# Side-chain swaps in a nanobody against a Snodgrassella MerR family regulator

The target is a MerR family transcriptional regulator from Snodgrassella, or possibly one domain of it.

Target sequence: MNNIQQDIELSFDDLVRACDNQSSWVLSLIAESVIPATQKPELERYTGYHMAIARRAWRIHRDFDASASATALILQLLDEVEDLRRRG

Starting nanobody, numbered sequentially along the chain: EVQLVESGGGLVQAGGSLRLSCAASGFTSIISMTTWYRQAPGKEREWVAAILIVGITMYADSVKGRFTISRDNSKNTVYLQMNSLKPEDTAVYYCNVETRESRGNFDDYWGQGTQVTVSS

The predicted pose of the binder on its target:
């Protein structure tokens, strides 16, 4: 196994643990395409990037009481502005 | 080296005002979000206000209308203007900064905290 961030294959349960054991929240993130959509999310393998996104989403939900849709929108806006700032 | 330095805390009478500052230095990554938190003795830490890189500001219900978060990009500093202070605002106030790393990761950083004491 290579670098932890590059080669880590994480389970659905790993994402759920990162979100305070709230599996319904993780499924909501998948439904909003924050994490890639799939028919069998419990069988998929996830990367460290998916873990990072899940943790960021959980913080927005936990601290700001944001819904899954509001969280998805906030994350999309952050990504767009961050990408523009890197290019600029 | 990355540093967050809070300042501006102190003792003030109820109804008074204070302005907290969170000065960031040494950051090479994009700062996505700055959030003020507070923690009173014997209580869990709670969020107070946040300002996102997109310019959106958010406030906890308990401080809406009294507190204003703002950012001075030329000084890389975020401010929390606290008006109409109440004894229940007494807490240590912490600044938290979340960054977007170049490889898609996110990190967060905490300041040391600044004490705000509101006397009746």
């Amino acid at each position: 196994m290579n670098n932890i961030q590059q080669d880590i294959e994480l389970s659905f349960d790993d994402l759920v643990r990162a979100c305070d054991n709230q599996s319904s929240w993780v499924l909501s993130l998948i439904a909003e395409s924050v994490i890639p959509a799939t028919q069998k999310p419990e069988l998929e393998r996830y990367t460290g990037y998916h873990m990072a996104i899940a943790r960021r989403a959980w913080r927005i939900h936990r601290d700001f009481d944001a819904s899954a849709s509001a969280t998805a929108l906030i994350l999309q806006l952050l990504d767009e502005v961050e990408d523009l700032r890197r290019r600029g | 080296e990355v540093q967050l330095v809070e300042s501006g805390g102190g003792l003030v009478q109820a109804g008074g005002s204070l302005r907290l500052s969170c000065a960031a230095s040494g950051f090479t990554s994009i700062i996505s979000m700055t959030t003020w938190y507070r923690q009173a003795p014997g209580k869990e830490r709670e969020w107070v206000a946040a300002i996102l890189i997109v310019g959106i500001t958010m406030y906890a219900d308990s401080v809406k209308g009294r507190f204003t978060i703002s950012r001075d990009n030329s000084k890389n500093t975020v401010y929390l203007q606290m008006n109409s202070l109440k004894p229940e605002d007494t807490a240590v106030y912490y600044c938290n900064v979340e960054t977007r790393e170049s490889r898609g990761n996110f990190d967060d950083y905490w300041g040391q905290g600044t004490q705000v004491t509101v006397s009746s």

Every structure and outcome described here was computed, and none was confirmed by experiment.

Round 1. R103P replaced a CDR3 arginine that had no steady contact with the target. The modelled interface improved, and the variant became the running best. Pro103 only grazed target Tyr49, but nearby binder Arg100 gained a hydrogen bond to the backbone of target Glu82 and no longer sat close to the like charge of target Arg56. Proline restricts the backbone, so it may have helped by settling the loop.

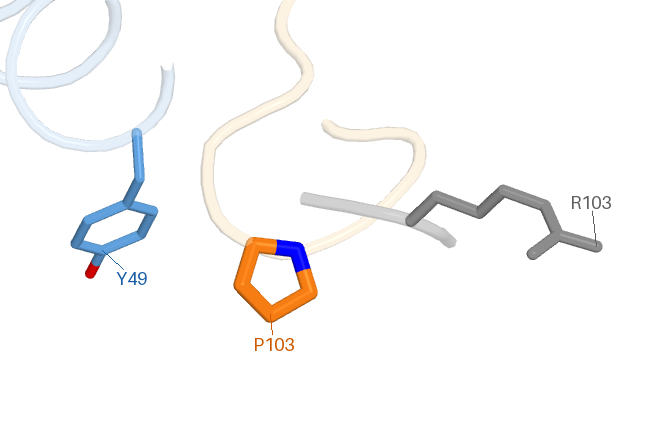
R103P near target Tyr49, with the old binder laid onto the new pose, the old side chain in gray, the new in orange and target residues in blue. Each close-up shows one of several predicted models, with close polar atoms joined by dashes; the discussion ignores those that don't recur across predictions.

Round 2. I53Y/M58W changed two CDR2 residues: Ile53, which lay against target Val81 and Arg85, and Met58, which rested on target Phe64. Predicted affinity decreased sharply, and the pair was dropped. The variant could not be placed reliably on the target. One or both aromatic rings may have been too bulky for sites that had held slimmer chains.

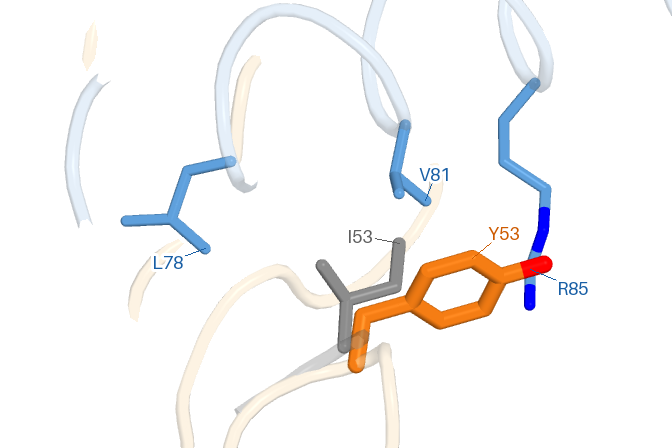
I53Y laid onto the earlier pose, beside target Leu78, Val81 and Arg85.

Round 3. L52W/F106E altered CDR2 Leu52, which touched target Leu78, and CDR3 Phe106, which covered Ala52, Ile53 and Arg56 of the target. This variant came out far behind in the prediction, with no dependable binding arrangement, and was discarded. Glutamate would put a charge on a partly nonpolar patch, while tryptophan might crowd the target helix. Either could have been enough.

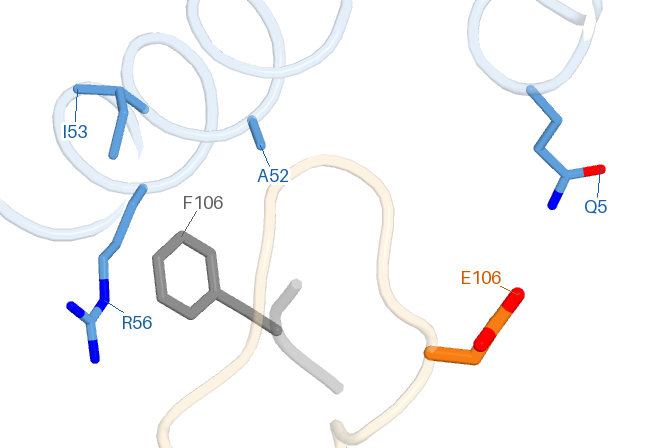
F106E laid onto the earlier pose, with target Gln5, Ala52, Ile53 and Arg56.

Round 4. S32E/A50L/R100I reached into all three CDRs. Ser32 had hydrogen-bonded to target Arg56 and Glu82, Ala50 had touched target Phe64, and Arg100 had formed salt bridges with target Asp79, Glu82 and Asp83. The modelled interface deteriorated severely, leaving no trustworthy pose, and the running best stood. Removing a positive charge and adding a negative one beside this acidic patch was a plausible cause, although crowding by Leu50 could also have contributed.

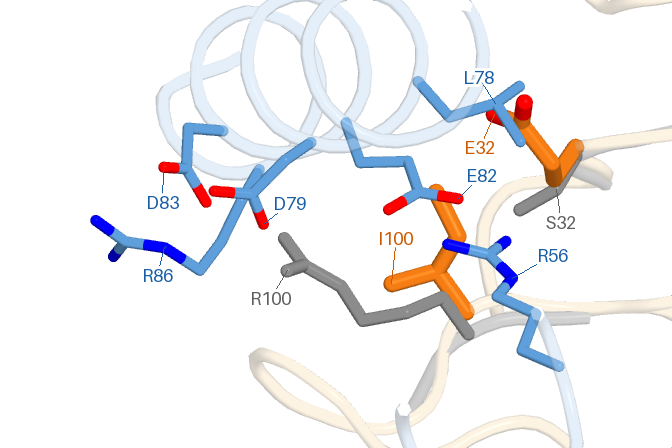
R100I and S32E laid onto the earlier pose, among target Arg56, Leu78, Asp79, Glu82, Asp83 and Arg86.

Round 5. I56L/M58L put leucines at two CDR2 positions, where Ile56 had brushed target Leu77 and Met58 had lain on target Phe64. The variant was predicted to bind more tightly, and both swaps were carried forward. Leu56 now nestled against target Ile74, and Leu58 kept the Phe64 contact. Moving the side-chain branch outward may have given position 56 a better fit, and leucine is less flexible than methionine, but the two effects were not separated.

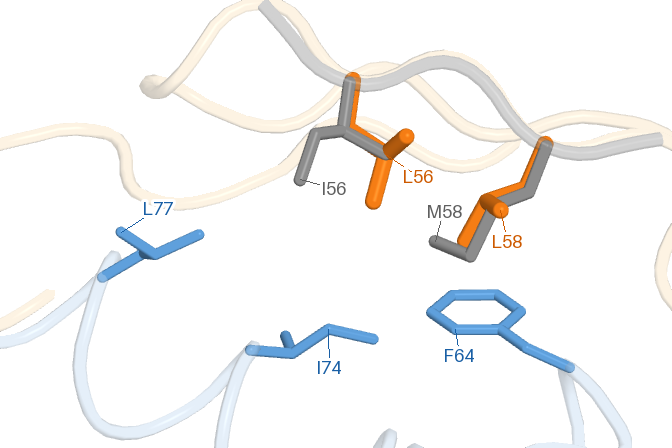
M58L and I56L with target Phe64, Ile74 and Leu77.

Round 6. I30V/V54I/L58F exchanged hydrophobic residues for others of different size. CDR1 Ile30 had touched target Glu82, Arg85 and Arg86, Val54 had met target Leu77, Leu78 and Val81, and Leu58 had met Phe64. Predicted affinity was essentially unchanged, so the running best stayed. Ile54 and Phe58 kept the same partners, while Val30 no longer reached Arg86. Binder Leu52 gained contact with Phe64, but binder Tyr37 stopped packing against target Asp63 and Arg100 lost its bond to the Glu82 backbone. Small gains and losses may have cancelled.

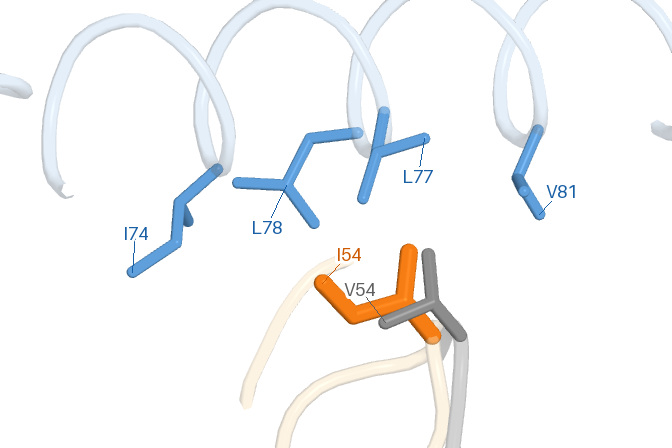
V54I with target Ile74, Leu77, Leu78 and Val81.

Round 7. I53T/G104Q replaced binder Ile53, which leaned on target Val81 and Arg85, and CDR3 Gly104, which skimmed target Tyr49 and Ala52. The variant underperformed badly in silico and was set aside. No convincing complex emerged. Threonine offers less nonpolar surface than isoleucine, and glutamine may not have suited a loop position where glycine needed little room and could bend freely.

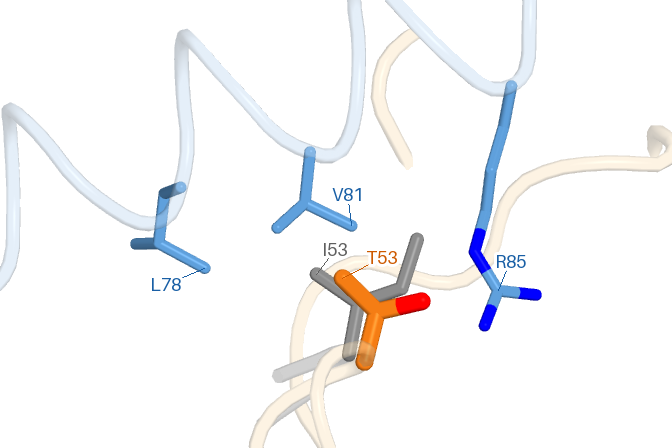
I53T beside target Leu78, Val81 and Arg85.

Round 8. S32P/L58V changed the serine that hydrogen-bonded to target Arg56 and Glu82, along with the leucine on target Phe64. Binding was predicted to be much weaker, the pose became uncertain, and neither swap was kept. Proline has no hydroxyl to make those bonds and could have distorted CDR1. The shorter valine may also have fallen short of Phe64.

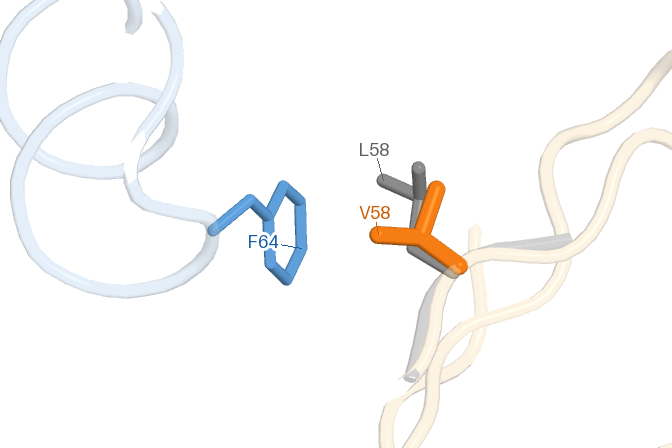
L58V laid onto the earlier pose, next to target Phe64.

Round 9. D108L replaced a CDR3 aspartate that made only glancing contact with target Arg59. The variant came out level in the prediction and was not adopted. Leu108 lay against Arg59, and binder Met33 and Glu98 gained packing with target Ile60 and Arg56, respectively. However, binder Tyr37 and Asn96 lost their hydrogen bonds to Arg59, and Glu98 came near the like charge of target Glu82. The added packing seems to have been paid for in polar interactions.

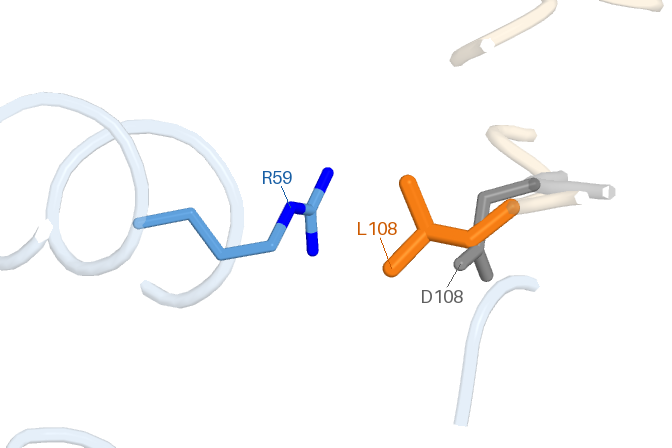
D108L next to target Arg59.

Round 10. M33I/V54I/D107P involved CDR1 Met33 on target Phe64, CDR2 Val54 on target Leu77, Leu78 and Val81, and CDR3 Asp107, which had no steady partner. Predicted affinity increased, making this the running best. Both isoleucines kept their predecessors' partners, Pro107 stayed clear of the target, and binder Arg100 lost its bond to the Glu82 backbone. These contacts did not explain the gain. Snugger packing or a stiffer CDR3 was possible, though V54I had also been part of the neutral round 6.

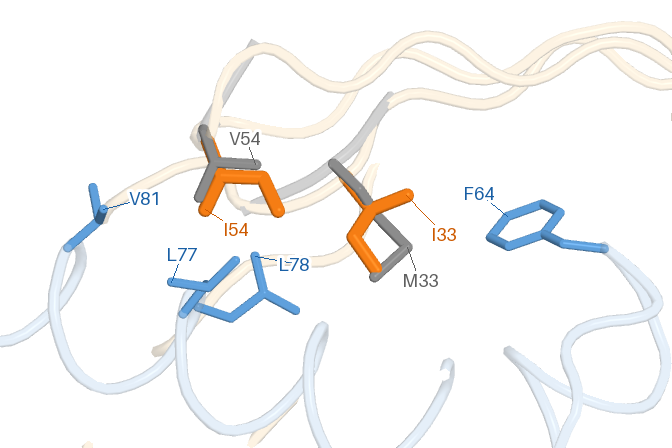
V54I and M33I with target Phe64, Leu77, Leu78 and Val81.

Round 11. I30P/P103R replaced Ile30, then resting on target Glu82 and Arg85, and restored arginine in place of Pro103, which grazed target Tyr49. The modelled interface deteriorated, and the running best was retained. Arg103 both packed against Tyr49 and hydrogen-bonded to it, whereas Pro30 kept only a faint touch on Arg85. The lost CDR1 packing, a looser CDR3 or both apparently outweighed the new bond.

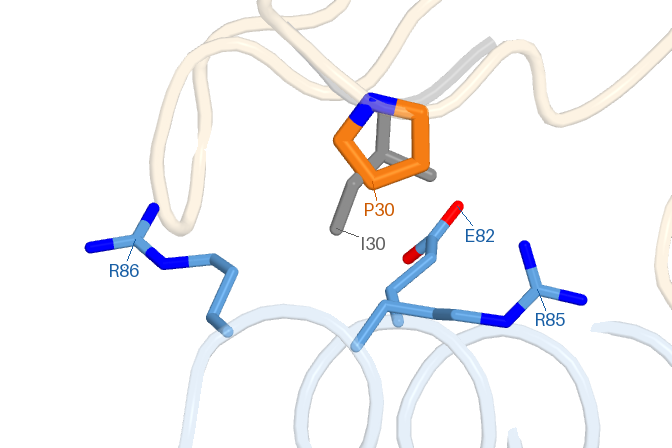
I30P near target Glu82, Arg85 and Arg86.

Round 12. A50W/P103T/D108W changed Ala50, which touched target Phe64, and Pro103 and Asp108, which lightly met target Tyr49 and Arg59, respectively. The variant fell far behind in the prediction and was rejected. Trp50 reached target Ile60 and Phe64, Trp108 lay on Arg59, and Thr103 had no steady contact. Although binder Leu52 gained Phe64, binder Ile33 and Thr35 lost it, and Tyr37 stopped packing against target Asp63. The large rings may have displaced neighbors that already fitted well.

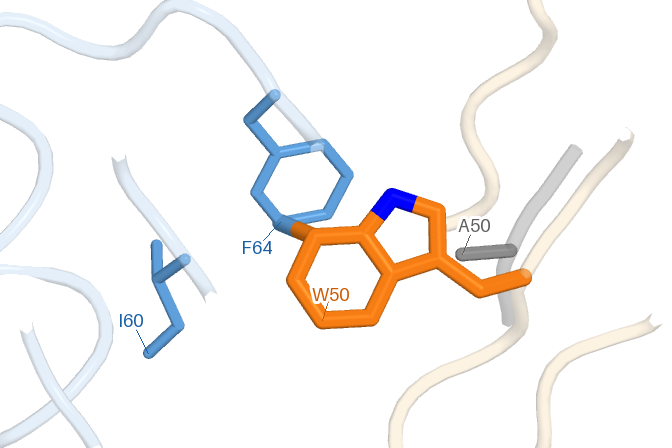
A50W beside target Ile60 and Phe64.

Round 13. L58M/N96D returned methionine to the position on target Phe64 and put an acid in place of CDR3 Asn96, which hydrogen-bonded to target Arg59. Predicted affinity dropped steeply, so the swaps were discarded. Met58 still touched Phe64 and Asp96 formed a salt bridge with Arg59, but the pose shifted. Binder Ile30 and Ser32 picked up new contacts, while the hydrogen bonds from Ser32 to target Glu82 and from Tyr37 to target Asp63 disappeared, as did Thr35's contact with Phe64. The salt bridge apparently could not make up for the rearrangement.

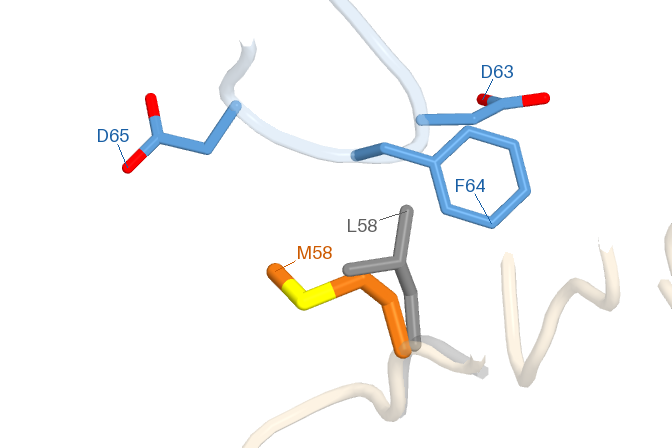
L58M with target Asp63, Phe64 and Asp65, the old binder laid onto the new pose.

Round 14. I30Y/N96E replaced the isoleucine on target Glu82 and Arg85 and the asparagine bonded to target Arg59. The variant was predicted to bind more weakly and was not kept. Tyr30 touched Arg85 but lost Glu82, and Glu96 formed a salt bridge with Arg59. An acid at position 96 had again made the ion pair without a net benefit, perhaps because shedding water from a charge is costly. Neither acid was tested alone, however.

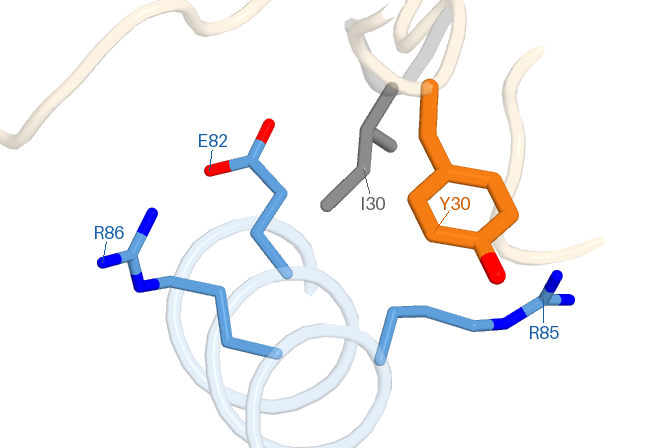
I30Y near target Glu82, Arg85 and Arg86.

Round 15. T35V/T57L changed CDR1 Thr35, which touched target Phe64, and CDR2 Thr57, which had no steady contact. The variant outperformed the running best in silico and took its place. Val35 kept the Phe64 contact, and Leu57 remained off the target. Valine resembles threonine with a methyl in place of the hydroxyl, which probably suited the aromatic ring better, though an indirect effect of Leu57 could not be excluded.

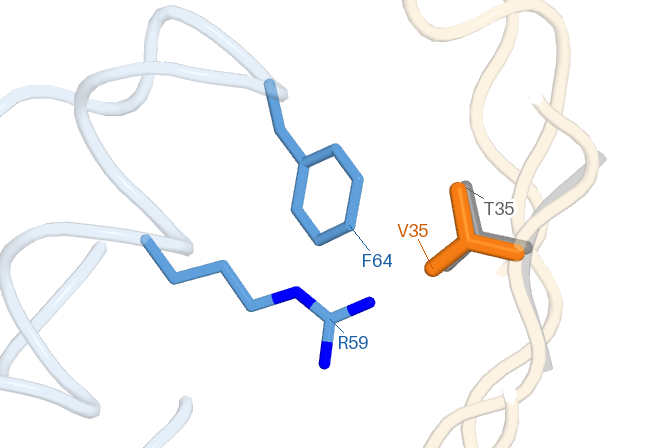
T35V with target Arg59 and Phe64.

Round 16. I33D/L58F altered Ile33, which by now rested on target Leu78, and Leu58, on target Phe64. The modelled interface deteriorated drastically and lost any well-defined pose, so the running best remained. Since Phe58 had been tolerated in round 6, the likelier cause was Asp33, which would bring a charge against a hydrophobic surface.

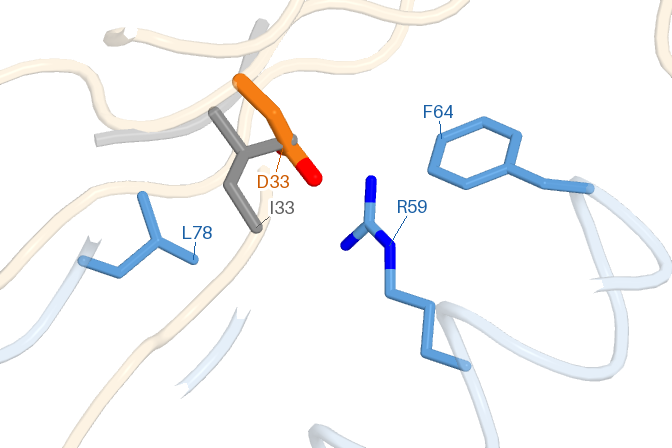
I33D among target Arg59, Phe64 and Leu78.

Round 17. S32G/E98H/G104A replaced Ser32, hydrogen-bonded to target Glu82, CDR3 Glu98, salt-bridged to target Arg56 and Arg59, and Gly104, lightly touching target Tyr49 and Ala52. Predicted affinity decreased greatly, and the swaps were abandoned. The variant had no reliable placement. Glycine lacks serine's hydroxyl and histidine lacks glutamate's negative charge, so polar anchors were probably lost in both loops, while alanine may have strained CDR3.

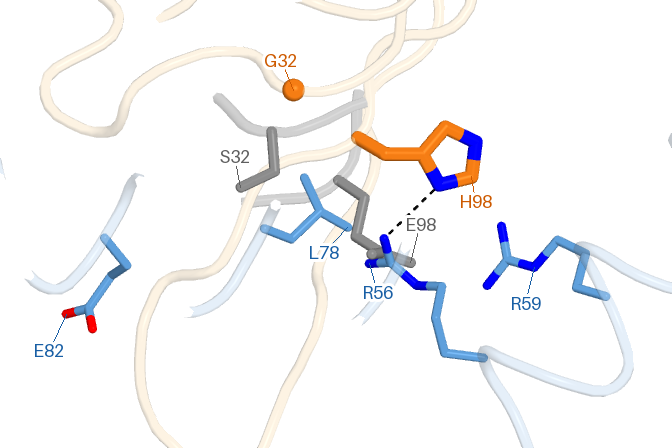
E98H and S32G with target Arg56, Arg59, Leu78 and Glu82.

Round 18. L52N/I53V changed Leu52, in loose contact with target Phe64, Ile74 and Leu78, and binder Ile53, against target Val81 and Arg85. The variant came out far behind in the prediction, without a credible pose, and was dropped. Asparagine would bring a polar amide into nonpolar surroundings, and valine would trim the packing next door. Even a lightly touching leucine may have helped to keep water out.

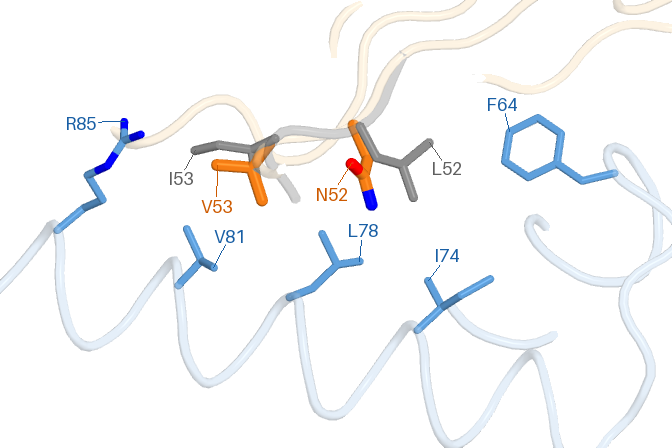
I53V and L52N laid onto the earlier pose, with target Phe64, Ile74, Leu78, Val81 and Arg85.

The best design overall came from round 15 and carried M33I/T35V/V54I/I56L/T57L/M58L/R103P/D107P. It had a confidently modelled interface and was predicted to bind far more tightly than the starting nanobody.

Final sequence: EVQLVESGGGLVQAGGSLRLSCAASGFTSIISITVWYRQAPGKEREWVAAILIIGLLLYADSVKGRFTISRDNSKNTVYLQMNSLKPEDTAVYYCNVETRESPGNFPDYWGQGTQVTVSS

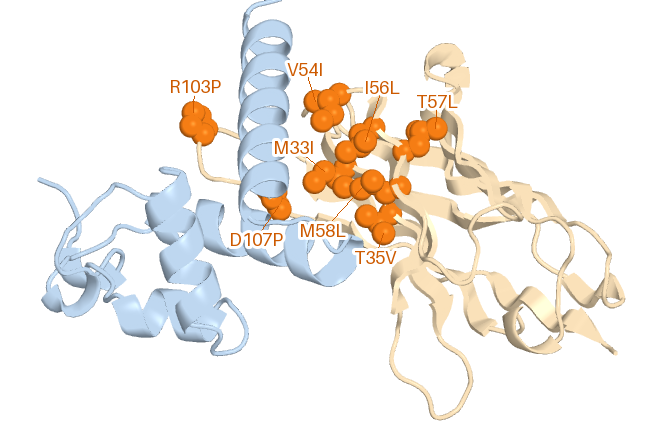
The whole final complex, with the target in pale blue, the binder in pale orange and side chains that differ from the start as orange spheres.

Against this helical surface, the predictions favored closely fitted, modestly sized hydrophobic side chains. Binder Val35, Ala50 and Leu58 surrounded target Phe64 together with framework Trp47. Binder Ile33, Ile53, Ile54 and Leu56 covered the stretch formed by target Ile74, Leu77, Leu78 and Val81. At the margins, binder Ile30 lay on target Glu82 and Arg85, and Phe106 on target Ala52, Ile53 and Arg56.

The favored designs also kept their polar anchors: Glu98 for target Arg56 and Arg59, neutral Asn96 for Arg59, Tyr37 for Arg59 and Asp63, Trp47 for the Asp63 backbone, and Ser32 and Arg100 for Glu82. Prolines at CDR3 positions 103 and 107, largely off the target, accompanied predicted gains.

The predictions disfavored variants with tryptophan at binder positions 50, 52 or 58, polar or charged residues on the hydrophobic patches, an acid at 96, or any tested replacement of Ser32, Ile53, Glu98, Arg100 or Gly104. These swaps all came in combinations, so their individual costs remained uncertain. Overall, the predictions favored refining the existing fit over adding contacts that disturbed their neighbors.